Researcher: The target is a CopC domain-containing protein, with this sequence: MRQKSLRNIILFLILSVAAGVPQASAHAIIVQSVPARDAVVAGPVIEVSLSYNVRIDATRSRLSLSDPTGAESRIAIATDSAPEKLTATLTDLAAGSYILHWQVLASDGHITRGDIPFTVAP

The starting minibinder has this sequence: NEEEEFANETSQEKLIRSNVENFIDDYYEENELIQEMLELAKEEKNRDKMKEKVKEYGKKSIGLKDEEILKIFIKAFSFHLIKIAKQ

Computed backbone of the complex, before any changes:
Amino acid sequence: MRQKSLRNIILFLILSVAAGVPQASAHAIIVQSVPARDAVVAGPVIEVSLSYNVRIDATRSRLSLSDPTGAESRIAIATDSAPEKLTATLTDLAAGSYILHWQVLASDGHITRGDIPFTVAP
Amino acid sequence: NEEEEFANETSQEKLIRSNVENFIDDYYEENELIQEMLELAKEEKNRDKMKEKVKEYGKKSIGLKDEEILKIFIKAFSFHLIKIAKQ
Repeated sequence: MRQKSLRNIILFLILSVAAGVPQASAHAIIVQSVPARDAVVAGPVIEVSLSYNVRIDATRSRLSLSDPTGAESRIAIATDSAPEKLTATLTDLAAGSYILHWQVLASDGHITRGDIPFTVAP
Repeated sequence: NEEEEFANETSQEKLIRSNVENFIDDYYEENELIQEMLELAKEEKNRDKMKEKVKEYGKKSIGLKDEEILKIFIKAFSFHLIKIAKQ
């Protein structure tokens, strides 16, 4: 088992750099979304809230939206989002089928991504 | 099959399952713990042990504390590993 050797090295490094303790890491998994997956919602303004199991780095995360024609555009993430959430406001949404694309950087340095289809009612 | 296994999913269950599938697809080739679980998934006799390791991974590596979320995670993760193992 090579994990014992790596663990000893990590412990030694922590003792050696007390002023610069590394951040703990965890994987991000989405646990809730607004709009819910496959929801039918009223537009033309929709509030987006994606909730994760852990803190995420919103400044290094991305949201984009595919509209009913398939055109994709970047969505601004609100700067005051809670640590475990991405929030945004979508405006001027015509009726039709959309896909919200999300990508978040978790504290473990891994990117987690997904797609949330939803429909705007006429 | 997948249709029977995931009949009557809620929106939350679909959301989590889709994310779990993407996560596994993106990282299974390089993640030692996922590789161990995938190796167990290859033979039906080992799949109970695989599910035990998926549960521990969800609790300790992912940090899931909500029991209902953990149940959704275990089901989705385990099924996707078995699907990959059959390919």

Modeller: Every structure and binding outcome here is predicted from a modelled interface, and none is measured.

Researcher: How does the binder fare with Asn19Ser and Asn31Asp?

Modeller: The pair is predicted to be beneficial, and this candidate becomes the incumbent, the design that further mutations build on. In binder helix 2, Asn19 lies against target Ile29, Ile30 and Trp102 and hydrogen-bonds to the Ile30 backbone; serine only grazes them. Binder loop position 31 gains a faint contact with target His27. A smaller residue at 19 may relieve crowding, but neither mutation can be credited alone.

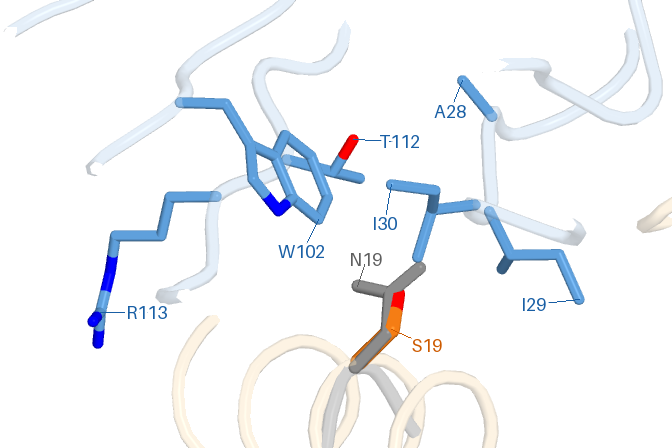
Asn19Ser near target Ile29, Ile30 and Trp102, with the old side chain gray, the new one orange and target residues blue. Dashes in these pictures mark polar contacts in a single prediction; some don't hold up in repeat predictions, and the text doesn't count them.

Researcher: What about Leu15Trp with Phe23Gln, both in helix 2?

Modeller: That candidate comes out far behind in the prediction. In the incumbent, Leu15 nestles among target Ile30, Gln32, Ser33 and Ile116, while Phe23 rests on target His27. The mutant cannot be placed reliably, so excess bulk at 15 and lost aromatic packing at 23 are only possible explanations.

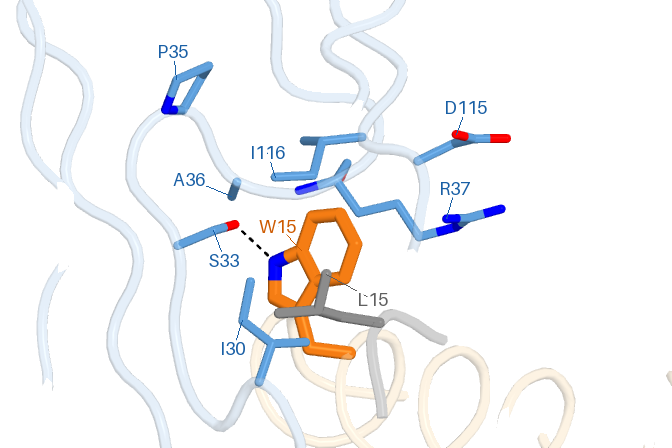
Leu15Trp with target Ile30, Ser33, Arg37 and Ile116.

Researcher: And Leu15Ile with Gly63Asn?

Modeller: It is inferior by the score, so the incumbent stays. Isoleucine keeps target Ile30 and Ile116 but loses Gln32 and Ser33, perhaps because it branches closer to the backbone. Asn63, in a binder loop, brushes target Ala26 and Val54 where glycine has no stable contact, and binder Lys14 gains packing against target Arg37. Either mutation could carry the cost.

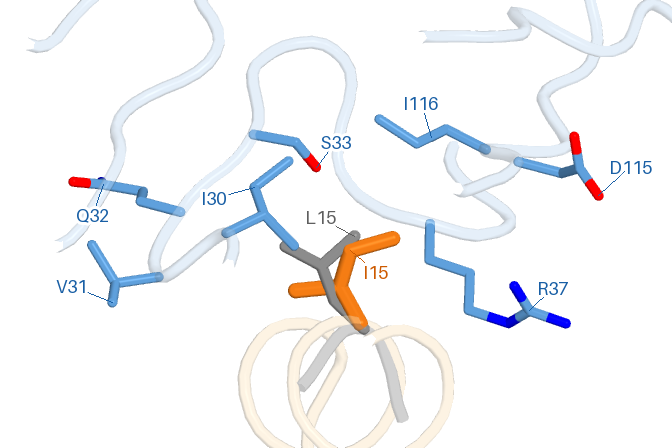
Leu15Ile with target Ile30, Gln32, Ser33 and Ile116.

Researcher: What happens with Leu15Met and Glu30Phe?

Modeller: Together they are predicted to be strongly deleterious. No dependable binding arrangement emerges. Flexible methionine may replace leucine's packing poorly, but binder Glu30, a loop residue with no lasting target contact, also turns from charged to hydrophobic. The contacts cannot settle the cause.

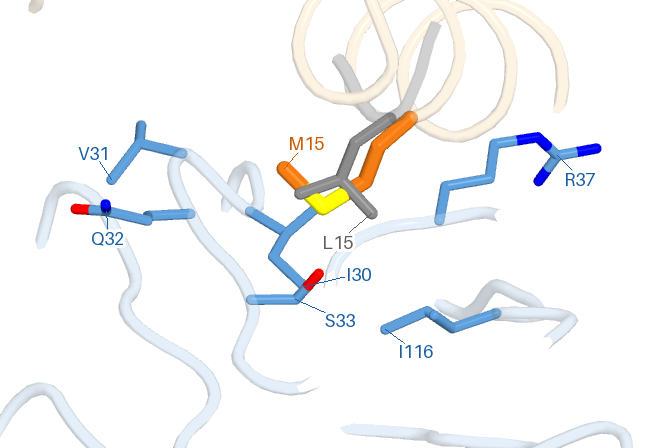
Leu15Met with target Ile30, Val31, Gln32, Ser33 and Ile116.

Researcher: How does Ile62Asn, in helix 4, do on its own?

Modeller: It comes out ahead in the prediction and joins Ser19 and Asp31 in the incumbent. Isoleucine leans on target His27 and Ile29. Asparagine gives up Ile29 but stays against His27 and adds a hydrogen bond to its backbone, which plausibly explains the gain. With either residue, the binder backbone here bonds to target Asn53.

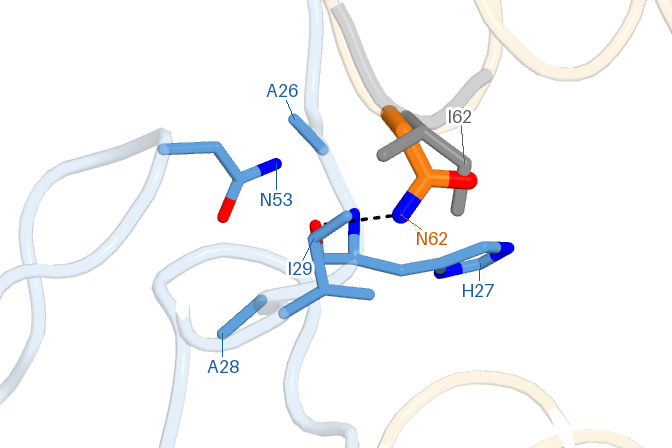
Ile62Asn with target His27, Ile29 and Asn53.

Researcher: What do Phe23Asn and Ile69Tyr do?

Modeller: They leave the candidate far inferior by the score. Phe23 contacts target His27 and Thr112; asparagine keeps Thr112, drops His27 and bonds to the target's Arg113 backbone. In helix 5, Tyr69 retains isoleucine's contact with target Val31 and adds packing and a hydrogen bond to Gln32. However, binder Asn22 and Asp26 lose their hydrogen bond and salt bridge to target Arg113, and binder Tyr57 loses its bond to target His27. Those losses may outweigh the additions.

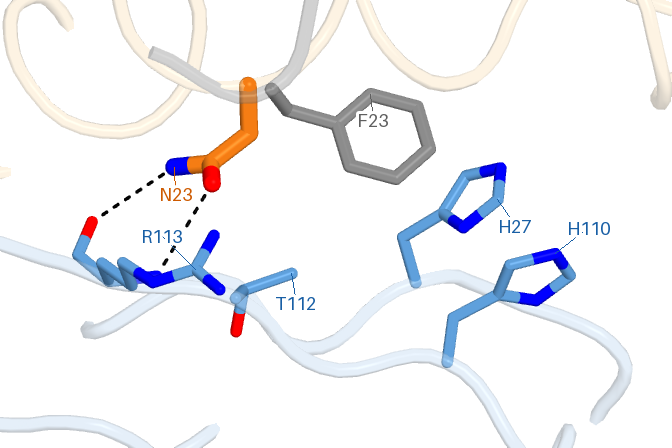
Phe23Asn with target His27, His110, Thr112 and Arg113.

Researcher: And Leu15Glu alone?

Modeller: It is predicted to be strongly deleterious. Glutamate holds none of leucine's contacts, and the binder shifts. Binder Ser11 loses its hydrogen bond to the target's Arg37 backbone, and binder Leu64 leaves target Asn53. Burying a charge beside target Ile30 and Ile116 is probably too costly.

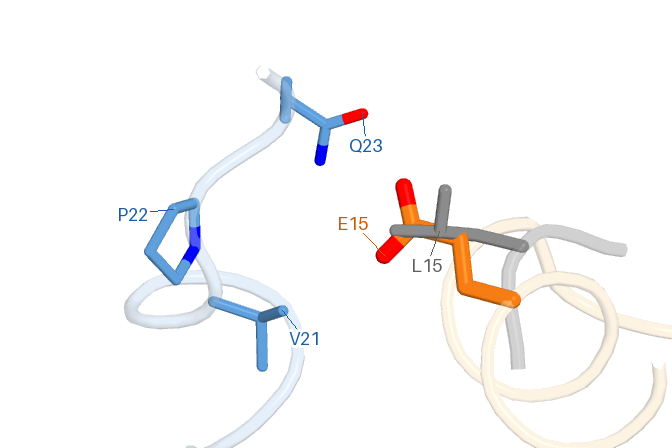
Leu15Glu, with the old binder laid onto the new pose and target Val21, Pro22 and Gln23 drawn.

Researcher: What about Ile16Met with Ser19Leu, both in helix 2?

Modeller: This candidate falls far behind in the prediction. The incumbent's Ile16 sits against target Val31, and its Ser19 only skims target Ile29, Ile30 and Trp102. The mutant has no trustworthy placement. Longer side chains might hold the helix away from the target, but this pair does not show which one matters.

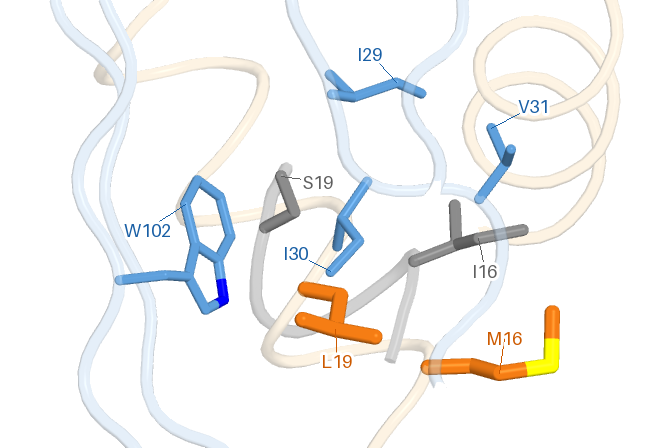
Ile16Met and Ser19Leu, with the variant laid onto the earlier design's pose beside target Ile29, Ile30, Val31 and Trp102.

Researcher: How does the loop mutation Leu64Val fare?

Modeller: It is inferior by the score, and leucine stays. Leu64 reaches target Ile29 and Asn53, whereas valine hardly meets either. Both side chains are hydrophobic, so the loss probably reflects valine's shorter reach.

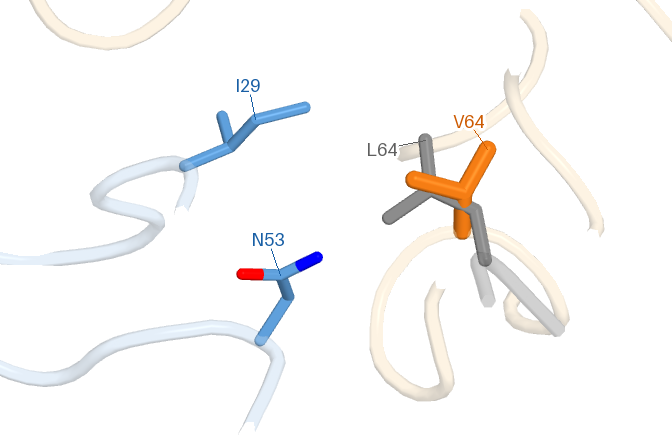
Leu64Val with target Ile29 and Asn53.

Researcher: What does Ser19Leu do by itself?

Modeller: It is predicted to be highly deleterious. Again the binder has no reliable placement, so this mutation is enough to cause that without Ile16Met. Target Ile29, Ile30 and Trp102 are hydrophobic and might seem to invite leucine, but the likely limit is the space between them and the helix.

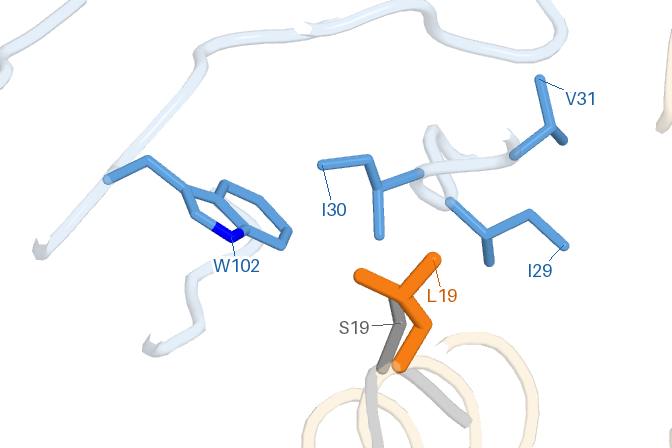
Ser19Leu, with the variant laid onto the earlier design's pose beside target Ile29, Ile30, Val31 and Trp102.

Researcher: And Ser18Glu with Asn62Phe?

Modeller: That candidate is superior by the score, and both mutations enter the incumbent. In helix 2, Ser18 scarcely reaches target Arg37, while glutamate lies along it and forms a salt bridge. Phe62 gives up asparagine's bond to the target's His27 backbone but covers His27, Ala28 and Ile29, keeping the backbone bond to Asn53. Binder Ser19 now settles against target Ile29, and binder Lys14 against target Arg37 despite their like charges, while binder Tyr57 loses packing on target His27. Charge pairing and broader packing may both contribute.

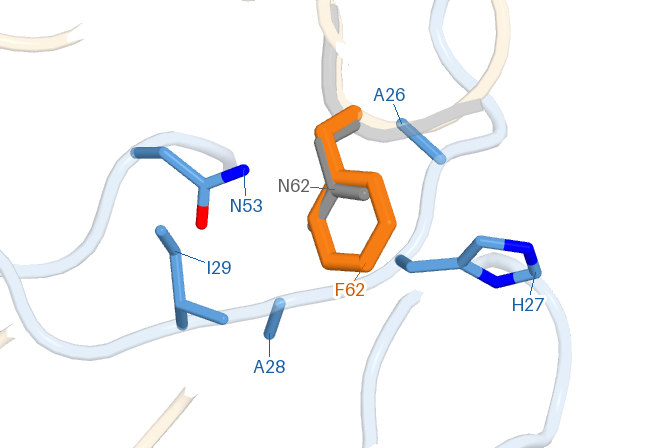
Asn62Phe with target His27, Ala28, Ile29 and Asn53.

Researcher: What about Leu15Ile together with the reversal Glu18Ser?

Modeller: The pair comes out behind in the prediction. Ile15 keeps target Ile30, Gln32 and Ser33 but trades Ile116 for Arg37. Ser18 loses the salt bridge and packing with that arginine, and binder Lys14 no longer holds its charge near it. Both candidates containing Ile15 trail their incumbents, which suggests leucine fits better, though each carries a second mutation.

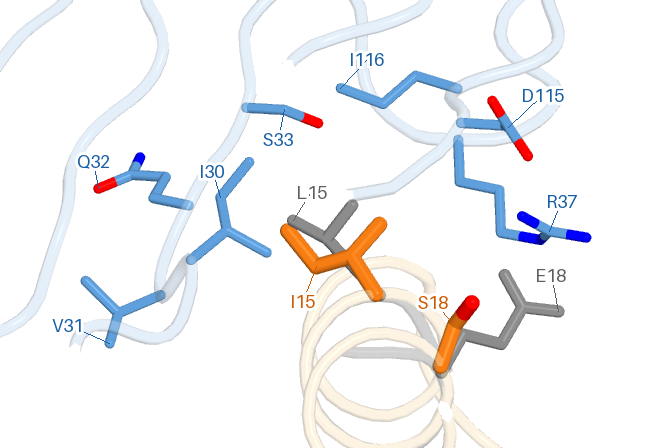
Leu15Ile and Glu18Ser with target Ile30, Gln32, Ser33, Arg37 and Ile116.

Researcher: And Phe62Ile, restoring the starting residue?

Modeller: It is far inferior by the score. Isoleucine retains target His27, Ile29 and the backbone bond to Asn53, but misses Ala28. Binder Ser19 also loses its packing on target Ile29 and a hydrogen bond to the Ile30 backbone, and binder Tyr57 loses its bond to target His27. This isolates phenylalanine's predicted advantage over isoleucine, and suggests that the ring helps seat other parts of the binder.

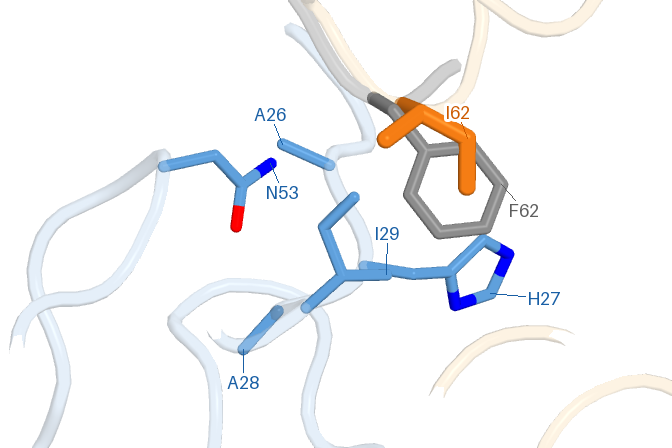
Phe62Ile with target His27, Ala28, Ile29 and Asn53.

Researcher: How do Ser19Trp and Asp31His fare?

Modeller: They are predicted to be strongly deleterious together. Tryptophan spreads over target Ile29, Ile30, Trp102 and Thr112, replacing serine's bond to the Ile30 backbone with one to the Arg113 backbone. His31 loses aspartate's faint contact with target His27. Binder Lys14 gains a salt bridge to target Asp38 and binder Phe73 meets target Ile29, but binder Ser11 loses its bond to target Arg37 and binder Leu15 leaves target Ile116. The bulky ring may gain its contacts by displacing the helix, although His31 could contribute to the decline.

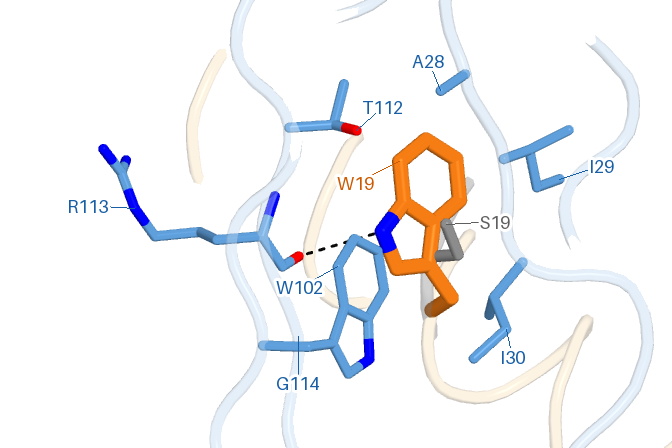
Ser19Trp with target Ile29, Ile30, Trp102, Thr112 and Arg113.

Researcher: What about Ser11Ala with Ser61Trp?

Modeller: The pair is predicted to be neutral, and the incumbent stays. In helix 2, alanine loses serine's hydrogen bond to the target's Arg37 backbone. In helix 4, position 61 bonds to target His27 backbone to backbone, which tryptophan preserves, and binder Tyr57 gains packing on that histidine. The effects may be small, or they may cancel.

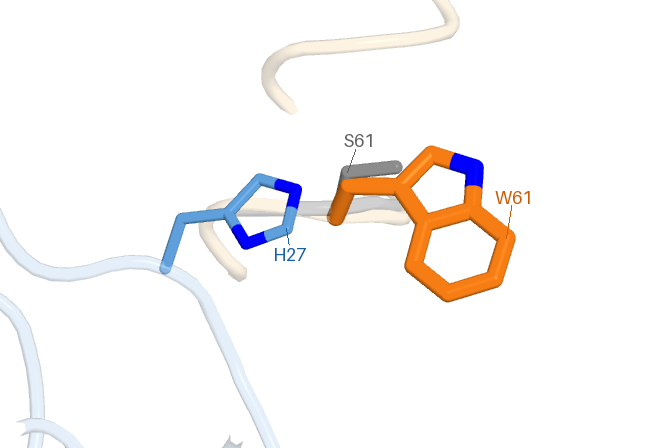
Ser61Trp, with the old binder laid onto the new pose beside target His27.

Researcher: And Asp26Tyr, in helix 2?

Modeller: It comes out behind in the prediction. Aspartate forms a salt bridge with target Arg113, whereas uncharged tyrosine makes only glancing contact, and binder Asn22 stops packing against that arginine. The negative charge probably helps hold it in place.

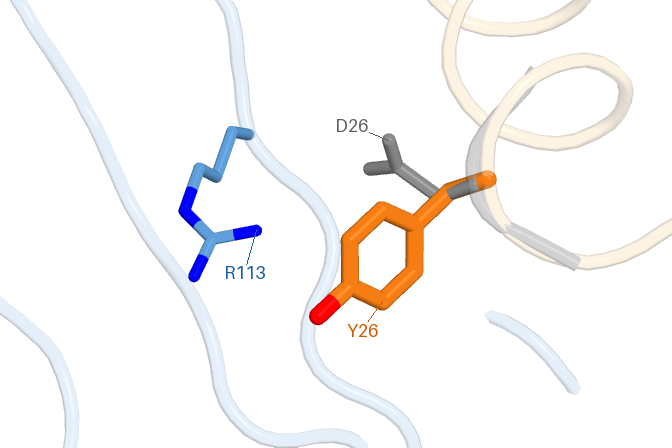
Asp26Tyr with target Arg113.

Researcher: Which design is best overall?

Modeller: The incumbent carrying Ser18Glu, Asn19Ser, Asn31Asp and Ile62Phe, which is far superior to the starting binder by the score and has a confidently predicted interface. Its sequence is: NEEEEFANETSQEKLIRESVENFIDDYYEEDELIQEMLELAKEEKNRDKMKEKVKEYGKKSFGLKDEEILKIFIKAFSFHLIKIAKQ

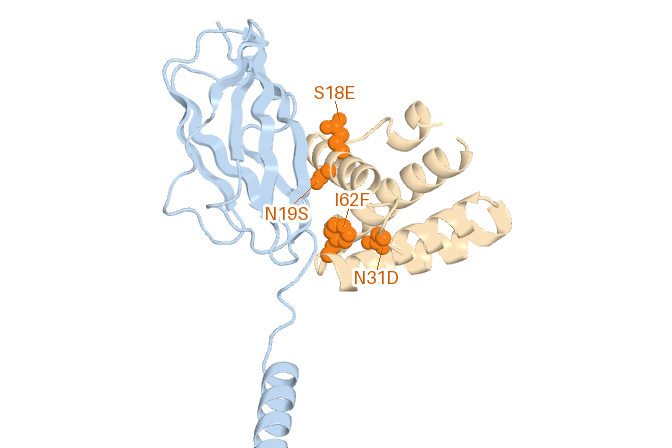
The whole final complex, with the target pale blue, the binder pale orange and side chains that differ from the start as orange spheres.

Researcher: What does this target want from a binder?

Modeller: The predictions favor a helix lying close along target residues Ile29 to Ser33. On the binder, that means leucine at 15 against target Ile30 and Ile116, and a small residue such as serine at 19. Acidic side chains at 18 and 26 pair with target Arg37 and Arg113, while binder Phe23 and Tyr27 cover the region around target His110. Binder Ile16 and Ile69 rest on target Val31, though neither is varied alone.

Around target His27 to Ile29 and Asn53, the predictions favor phenylalanine at binder position 62, where asparagine also beats isoleucine, and the reach of leucine at 64. They disfavor glutamate at 15, large side chains at 19, shortening 64 and trading the acid at 26 for tyrosine. Candidates that replace Leu15 or Phe23 all fall behind, though mostly alongside another mutation. Added contacts seem to help only when the main existing ones stay seated.